The target was a DUF4926 domain-containing protein from Deinococcus.

Target sequence: MTEWTSYAAGMELLDTVRLNQDLPNKGLRAGAVGVIVEVYTSPDYAYEVEFVNDDGSTNVMLPLRQEQLDPM

Starting nanobody, numbered sequentially along the chain: QVQLVESGGGLVQAGGSLRLSCAASGLTFNIILVGWFRQAPGKEREFVAAIAGSGHLIYADSVKGRFTISRDNSKNTQYLQMNSLKPEDTAVYYCAAFLLSPDNPLEIDIYWGQGTQVTVSS

The predicted pose of the binder on its target:
């Protein structure tokens, strides 16, 4: 694991992140832990994040903005 | 309990192909992703490719178009098909699994295999 991405405001591929708001239409609550699986840089930074459902159902993957995520 | 065992490494000439396998045991349904990393002498371990639990495929830019990752869920085995190999691909390749921790759901557990050597001669 490298620390080089922790020096910038942005997040990078394979970073562990936590959702900081409820997304009830996606079945996710604030505090859900996920991993960045894609980084988009244009037109703005956005992150595809993979979350595991705690009930064993199919993982949820959705695009989120940096302000919706807390780094871990 | 989680164990990852790589196989399929070896010596190959530039332009050649190899297929790596990673057999997993002890995995649970808390899989975030499974994938491959590599480490060349004197360098840090770097990401190569992964399959997320959702099925999303992820590739490092340096391998896009040359490497293909796949998974056979019935065998708990993932594969890395490496085509058009270059000397720069020489490294120890590690299988990895990222799981949501069953003991602390605020943590991601990362499990590593022992690695398999890939050497690409010019």
């Amino acid at each position: 694991m490298t620390e080089w991405t922790s020096y910038a405001a942005g997040m990078e591929l394979l970073d562990t992140v936590r959702l900081n708001q409820d997304l009830p239409n996606k079945g996710l609550r604030a505090g859900a832990v996920g991993v960045i699986v894609e980084v988009y840089t244009s037109p703005d930074y956005a992150y595809e994040v993979e979350f595991v459902n705690d009930d064993g159902s199919t993982n949820v993957m959705l695009p989120l903005r940096q302000e919706q995520l807390d780094p871990m | 309990q989680v164990q990852l065992v790589e196989s399929g490494g070896g010596l190959v000439q530039a332009g050649g192909s190899l297929r790596l396998s990673c057999a997993a045991s002890g995995l649970t349904f808390n899989i975030i992703l499974v994938g491959w990393f590599r480490q060349a002498p004197g360098k840090e371990r770097e990401f190569v490719a992964a399959i997320a639990g959702s099925g999303h495929l992820i590739y490092a830019d340096s391998v896009k178009g040359r490497f293909t990752i796949s998974r056979d869920n019935s065998k708990n085995t993932q594969y890395l098909q490496m085509n058009s190999l270059k000397p720069e691909d020489t490294a120890v390749y590690y299988c990895a699994a990222f799981l949501l921790s069953p003991d602390n759901p605020l943590e991601i557990d990362i499990y590593w295999g022992q690695g398999t050597q890939v050497t690409v001669s010019s």

Every structure and binding outcome described here was computed, not measured.

## Mutant 1: Ala52

Given p.Ala52Ile, the model expected greatly diminished binding. In the starting design, the first template, this CDR2 alanine lay against target Glu50. The mutant could not be placed reliably on the target, perhaps because a branched side chain was too bulky there. The template was kept.

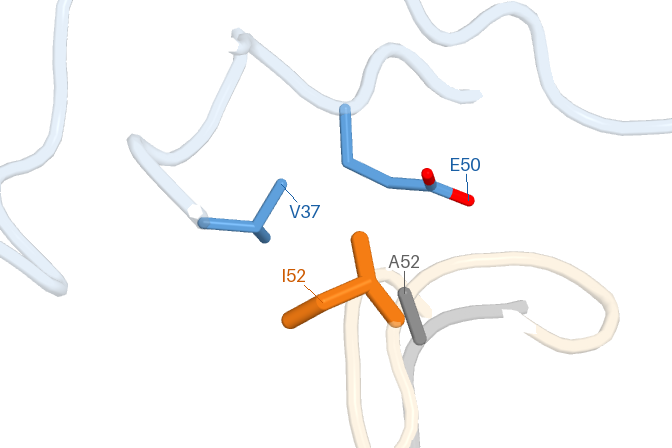
p.Ala52Ile overlaid on the template's pose near target Val37 and Glu50, with the old side chain gray, the new one orange and target residues blue. The close-ups each come from a single predicted structure, whose polar contacts are dashed; only those that persist from model to model count as bonds in the text.

## Mutant 2: CDR1 and CDR2

The change was p.Phe29Tyr, p.Ile32His and p.Gly53Asn, and the predicted hold was far looser. Binder Phe29 had rested on target Gly56, Ile32 on target Val35, Glu50 and Val52, and Gly53's backbone had hydrogen-bonded to target Glu50. No dependable pose emerged. Polar histidine may have suited the valines poorly, but its effect was not isolated.

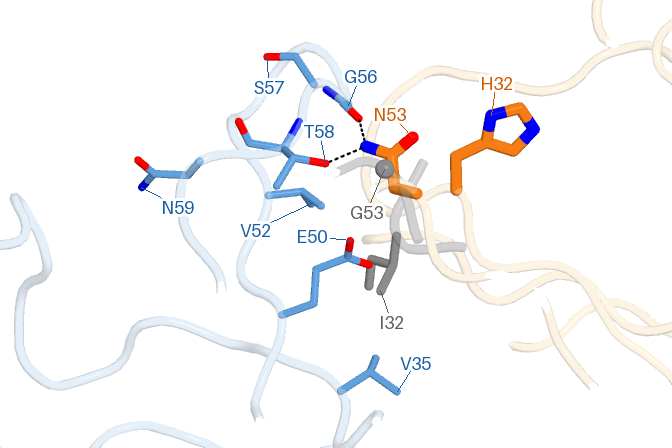
p.Ile32His and p.Gly53Asn near target Val35, Glu50, Val52 and Asn59.

## Mutant 3: CDR2 and CDR3

In summary, p.Ala52His, p.Ser54Ala and p.Leu106Ile were a large predicted setback. Binder Ser54 had hydrogen-bonded to target Glu50 through both backbone and side chain, while Leu106 had met target Val33. The mutant's placement was uncertain. Crowding at position 52 and loss of the serine hydroxyl were both plausible causes.

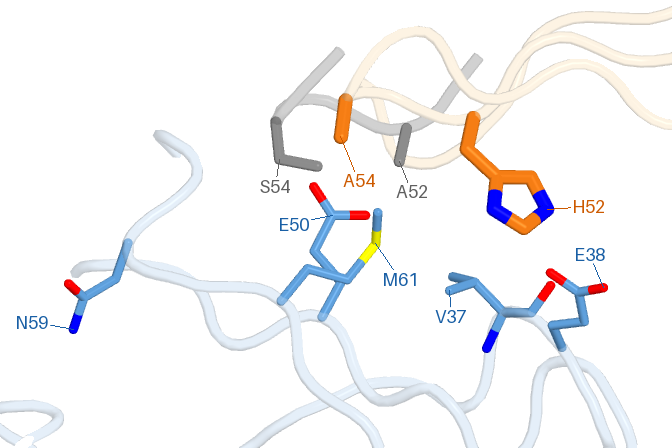
p.Ala52His and p.Ser54Ala near target Glu38, Glu50 and Asn59.

## Mutant 4: Pro105

Introducing p.Pro105Arg improved predicted binding. The CDR3 proline had only grazed target Val33, whereas arginine hydrogen-bonded to the backbone of target Val52 and lay against Asp54. Its long, positive side chain probably suited that acidic loop. This mutant became the template.

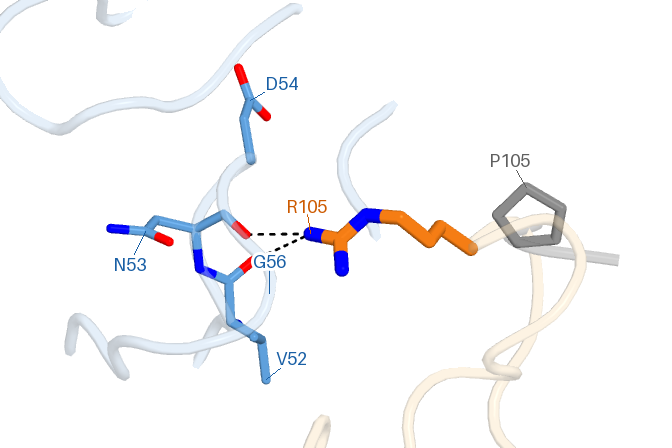
p.Pro105Arg beside target Val52, Asn53 and Asp54.

## Mutant 5: Leu106

With p.Leu106Asp, the model expected diminished binding. The CDR3 leucine had brushed target Arg18, Val33 and Met72. Aspartate formed a salt bridge with that arginine, but binder Ile108 lost contact with target Val35. The charge pair apparently did not repay the lost hydrophobic contact, and the template stood.

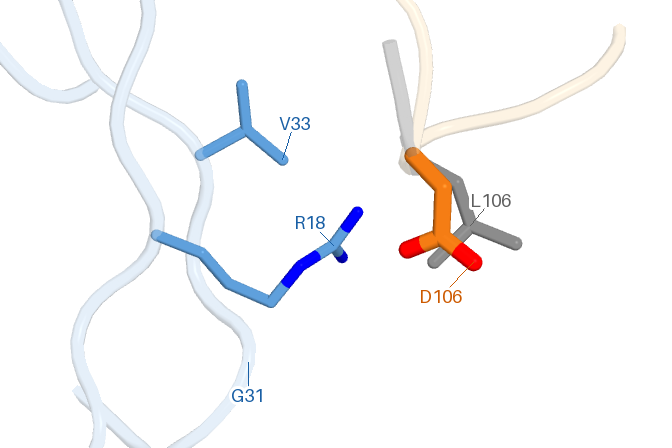
p.Leu106Asp near target Arg18 and Val33.

## Mutant 6: CDR1 and CDR3

Together, p.Phe29Ile, p.Ile32Thr and p.Ile108Ser greatly loosened the predicted hold. Binder Phe29 had been skimming target Gly56, while both isoleucines had reached target Val35, with Ile108 also covering Thr16 and Val33. No reliable complex was found. Two smaller, polar replacements may have left this largely hydrophobic surface poorly covered.

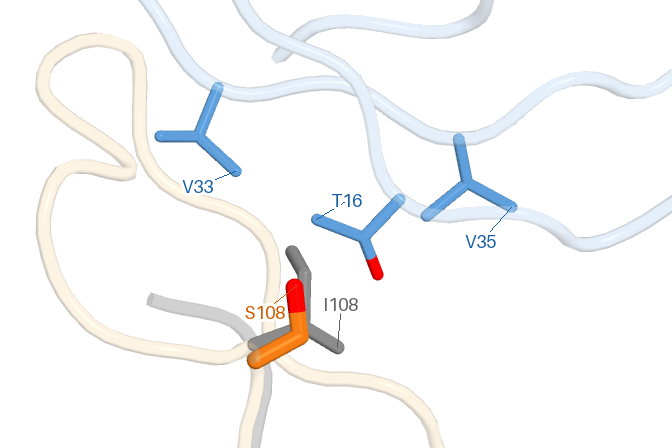
p.Ile108Ser overlaid on the template's pose near target Thr16, Val33 and Val35.

## Mutant 7: Phe98

The verdict on p.Phe98Leu was a predicted setback. The CDR3 phenylalanine had touched target Leu14 only lightly, and leucine made no lasting contact. Binder Phe37 also lost target Leu14, and Ile108 lost target Val35, suggesting that the ring had supported its neighbours.

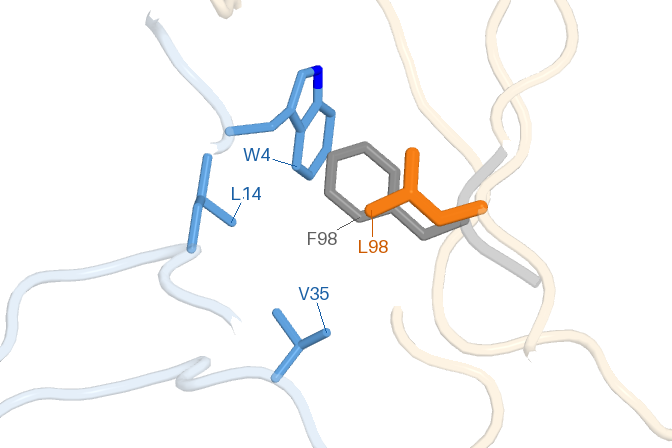
p.Phe98Leu near target Trp4, Leu14 and Val35.

## Mutant 8: positions 31, 53 and 105

Introducing p.Ile31Phe, p.Gly53Glu and p.Arg105Ile brought a steep decline in predicted binding. Binder Phe31 kept the backbone hydrogen bond to target Asn59. Glu53 bonded to that asparagine's backbone but sat near target Glu50, a like charge. Binder Ile105 gave up the arginine's contacts, and Ile108 lost target Val35. Repulsion and these losses probably outweighed the gains, including a bond from binder His56 to target Val37's backbone.

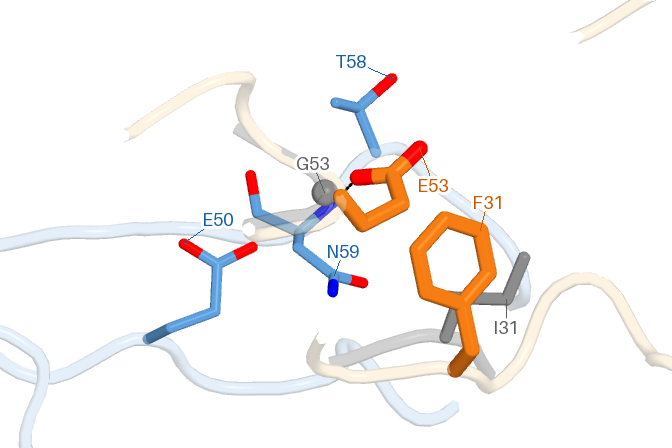
p.Gly53Glu and p.Ile31Phe near target Glu50 and Asn59.

## Mutant 9: positions 31, 54 and 108

Given p.Ile31Val, p.Ser54Thr and p.Ile108Val, the model expected improved binding. Binder Thr54 kept both hydrogen bonds to target Glu50 and also nestled against Glu50, Asn59, Val60 and Met61. Binder Val31 still bonded to target Asn59, Val108 retained target Thr16 and Val35 but not Val33, and Asn30 gained a backbone-to-backbone bond with target Gly56. Threonine's extra methyl plausibly helped, though it was not tested alone. All three substitutions entered the template.

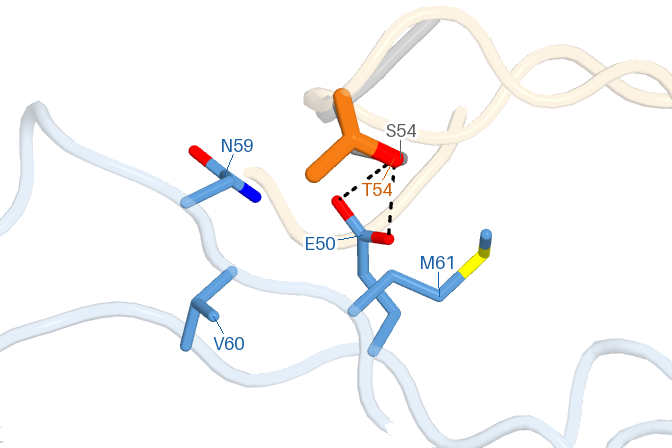
p.Ser54Thr among target Glu50, Asn59, Val60 and Met61.

## Mutant 10: positions 30, 58 and 106

The change was p.Asn30Asp, p.Ile58Trp and p.Leu106Ile, and the modelled hold was much looser. Binder Asn30 had bonded to target Gly56, Ile58 had lain against target Leu13 and Val37, and Leu106 had made only glancing contacts. The pose was unresolved. Tryptophan may have been oversized, or aspartate repelled by the target's acidic loop.

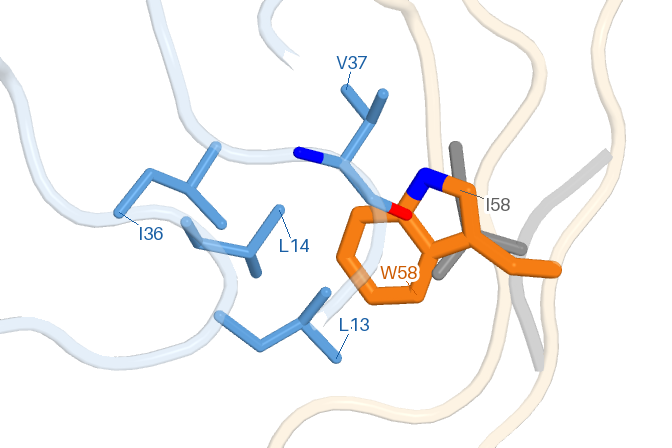
p.Ile58Trp overlaid on the template's pose near target Leu13, Leu14 and Val37.

## Mutant 11: positions 33, 54 and 98

Overall, p.Leu33Lys, p.Thr54His and p.Phe98Thr were a major predicted setback. Binder Leu33 and Phe98 had bordered target Leu14 and Val35, and Thr54 had gripped target Glu50. No trustworthy pose remained. Polar groups beside hydrophobic residues, or a ring replacing the hydroxyl, could each have contributed.

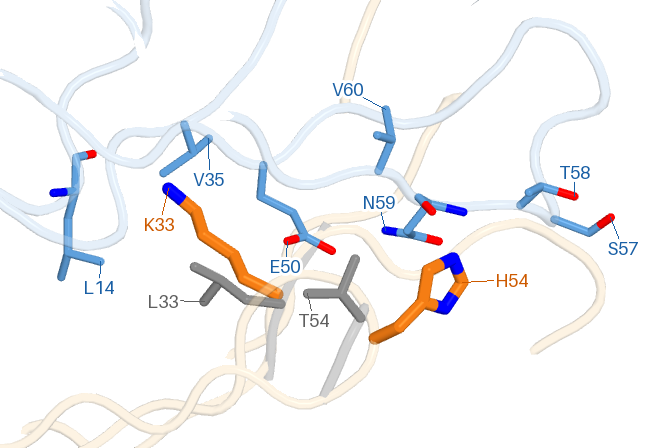
p.Thr54His and p.Leu33Lys overlaid on the template's pose near target Leu14, Val35 and Glu50.

## Mutant 12: Val108

Introducing p.Val108Gln sharply reduced predicted binding. Valine had sat against target Thr16 and Val35; glutamine found no stable partner, and the binder shifted. It picked up target Trp4, Phe51 and Asp54, but lost its CDR1 backbone bonds to target Gly56 and Asn59 and Phe37's contact with target Leu14. A compact hydrophobic side chain here seemed to anchor the pose.

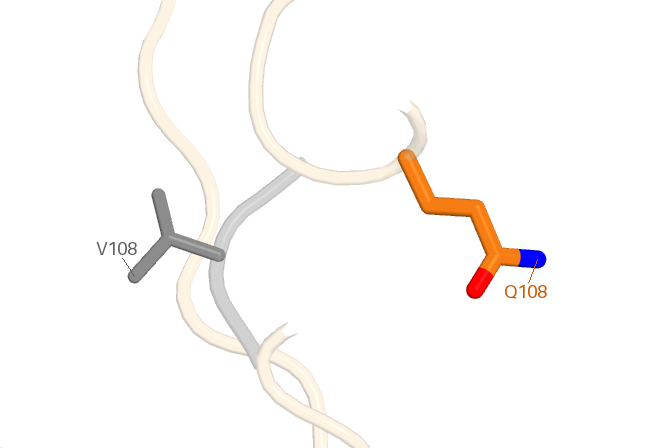
p.Val108Gln, with the template binder overlaid on the new pose and no target residue close enough to draw.

## Mutant 13: Leu33

Given p.Leu33Tyr, the model expected far weaker binding. This CDR1 leucine had only brushed target Leu14, Val35 and Val37, yet the mutant could not be positioned with confidence. The site may have had no room for a large ring with a polar tip.

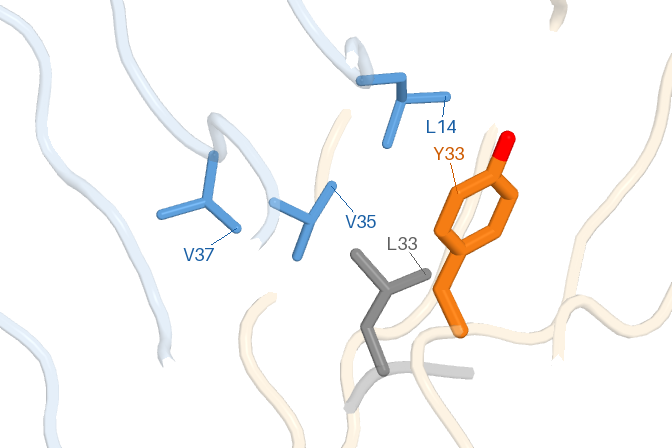
p.Leu33Tyr near target Leu14, Val35 and Val37.

## Mutant 14: positions 29, 30 and 53

With p.Phe29Gln, p.Asn30Phe and p.Gly53Tyr, the predicted hold was far looser. Binder Phe29 and Asn30 had engaged target Gly56, and Gly53 target Glu50. No convincing pose resulted. Every replacement of Gly53 had fared badly, suggesting limited space, although other substitutions always came with it.

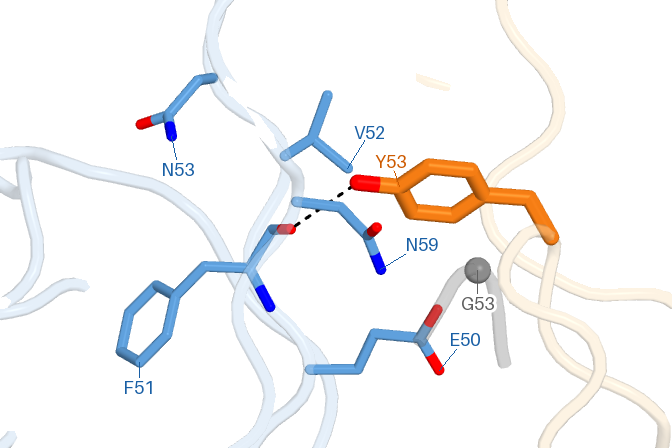
p.Gly53Tyr near target Glu50, Val52 and Asn59.

## Mutant 15: positions 30, 105 and 106

In sum, p.Asn30Tyr, p.Arg105Phe and p.Leu106Ile were a predicted setback. Binder Tyr30 leaned on target Val52 and Gly56 in place of the backbone bond, and Ile106 stayed peripheral. Phe105 had no steady contact, whereas arginine had bonded to the backbones of target Val52 and Asn53. The lost hydrogen bonds were a likely cost.

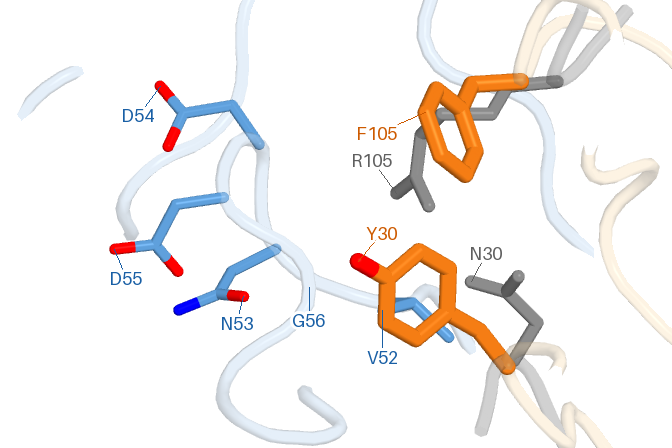
p.Asn30Tyr and p.Arg105Phe near target Val52, Asp54 and Gly56.

## Mutant 16: positions 29, 104 and 109

Introducing p.Phe29Tyr, p.Asn104Thr and p.Asp109Asn improved predicted binding. Binder Tyr29 rested on target Gly56 and Ser57, as phenylalanine had, and positions 104 and 109 made no steady contact before or after. These unchanged contacts did not explain the gain, but binder Arg105 now formed a salt bridge with target Asp54, perhaps helped by the removal of a nearby negative charge. This mutant became the template.

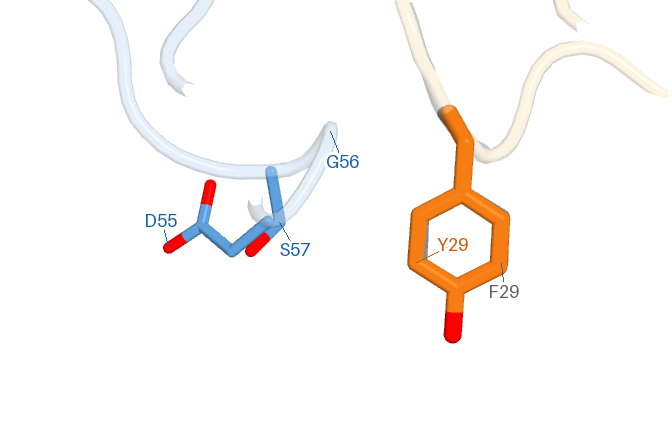
p.Phe29Tyr beside target Asp55, Gly56 and Ser57.

## Mutant 17: Phe98

Given p.Phe98Val, the model expected greatly diminished binding. Valine lost the ring's light contact with target Leu14 and Val35. Although binder Arg105 settled against target Asp54, framework Phe37 and Phe47 lost target Leu14 and Leu13 respectively, and binder Asn30 lost its bond to target Gly56. Again, the ring appeared to support the surrounding interface.

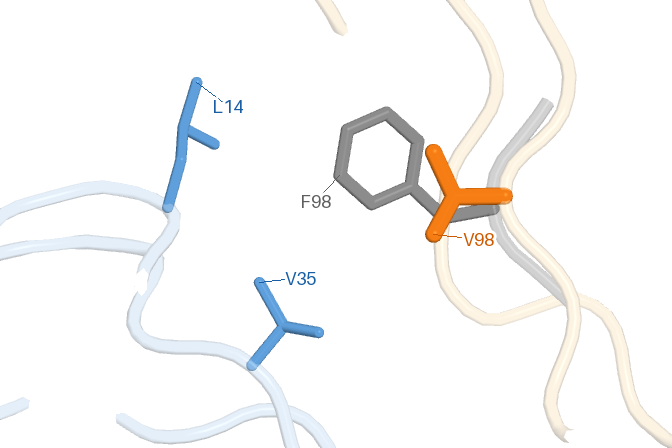
p.Phe98Val near target Leu14 and Val35.

## Mutant 18: positions 54, 58 and 105

The change was p.Thr54Ile, p.Ile58Leu and p.Arg105Ile, and the predicted hold was much looser. Binder Leu58 preserved contact with target Leu13 and Val37. However, Ile54 lacked the side-chain bond to target Glu50, and Ile105 lacked the arginine's hydrogen bonds and salt bridge. Binder Asn30 and Ala52 also lost their partners. Both isoleucine sites probably needed polar groups.

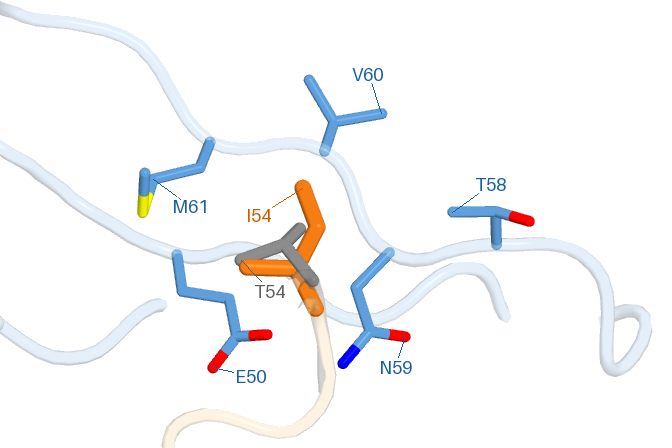
p.Thr54Ile near target Glu50, Asn59 and Met61.

## Mutant 19: Phe98

The verdict on p.Phe98Trp was a predicted setback. Tryptophan pressed more fully on target Leu14 and Val35, while binder Leu33 gained target Val35 and Arg105 settled against target Asp54. Yet binder Asn30, Phe37 and Phe47 lost the same contacts as with valine. Since both smaller and larger residues fared worse, phenylalanine seemed the right size.

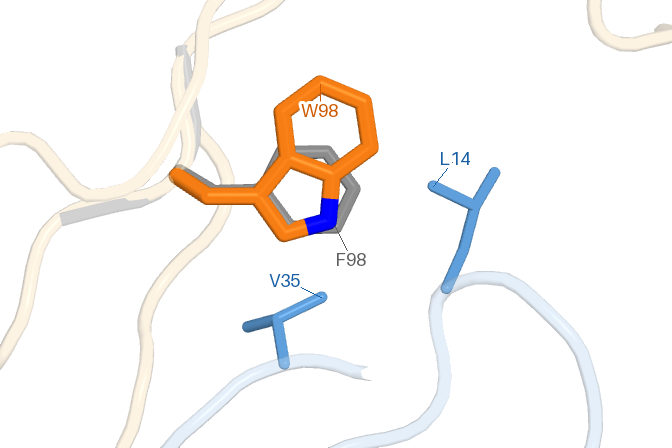
p.Phe98Trp against target Leu14 and Val35.

## What the predictions favored

The best design was mutant 16, predicted to bind far better than the start, with a confidently modelled interface. It carried p.Phe29Tyr, p.Ile31Val, p.Ser54Thr, p.Asn104Thr, p.Pro105Arg, p.Ile108Val and p.Asp109Asn.

Final sequence: QVQLVESGGGLVQAGGSLRLSCAASGLTYNVILVGWFRQAPGKEREFVAAIAGTGHLIYADSVKGRFTISRDNSKNTQYLQMNSLKPEDTAVYYCAAFLLSPDTRLEVNIYWGQGTQVTVSS

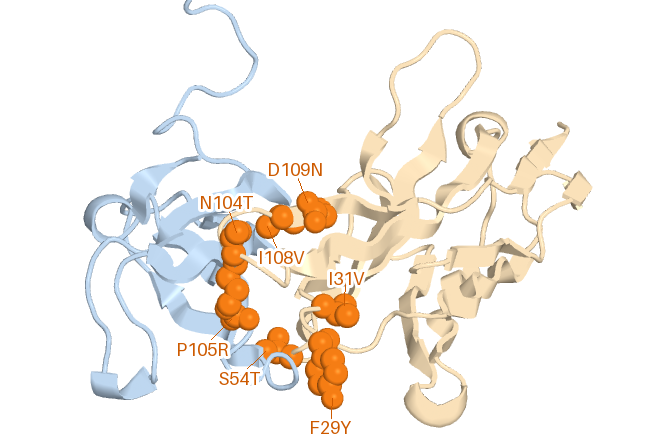
The final complex, with the target pale blue, the binder pale orange and side chains differing from the start as orange spheres.

The predictions favored hydrophobic cover for target Leu13, Leu14, Val33, Val35 and Val37, supplied by binder Ile32, Phe37, Phe47, Ile58, Leu100 and Val108. Binder Leu33 and Phe98 made little contact, yet no replacement tried was tolerated.

Polar contacts surrounded that patch. Target Glu50 was best served by small residues at binder positions 52 and 53 and threonine at 54, and target Glu38 by binder His56. The target's Asp54 loop favored arginine at binder position 105, while CDR1 laid an aromatic ring on target Gly56 and Ser57 and made backbone bonds to Gly56 and Asn59.

The predictions argued against bulk at binder positions 33 and 52, a polar residue at 108, aspartate at 106 and resizing Phe98. With less certainty, because those substitutions came in groups, they also disfavored replacing Gly53, especially with an acid, and giving up the hydroxyl at 54.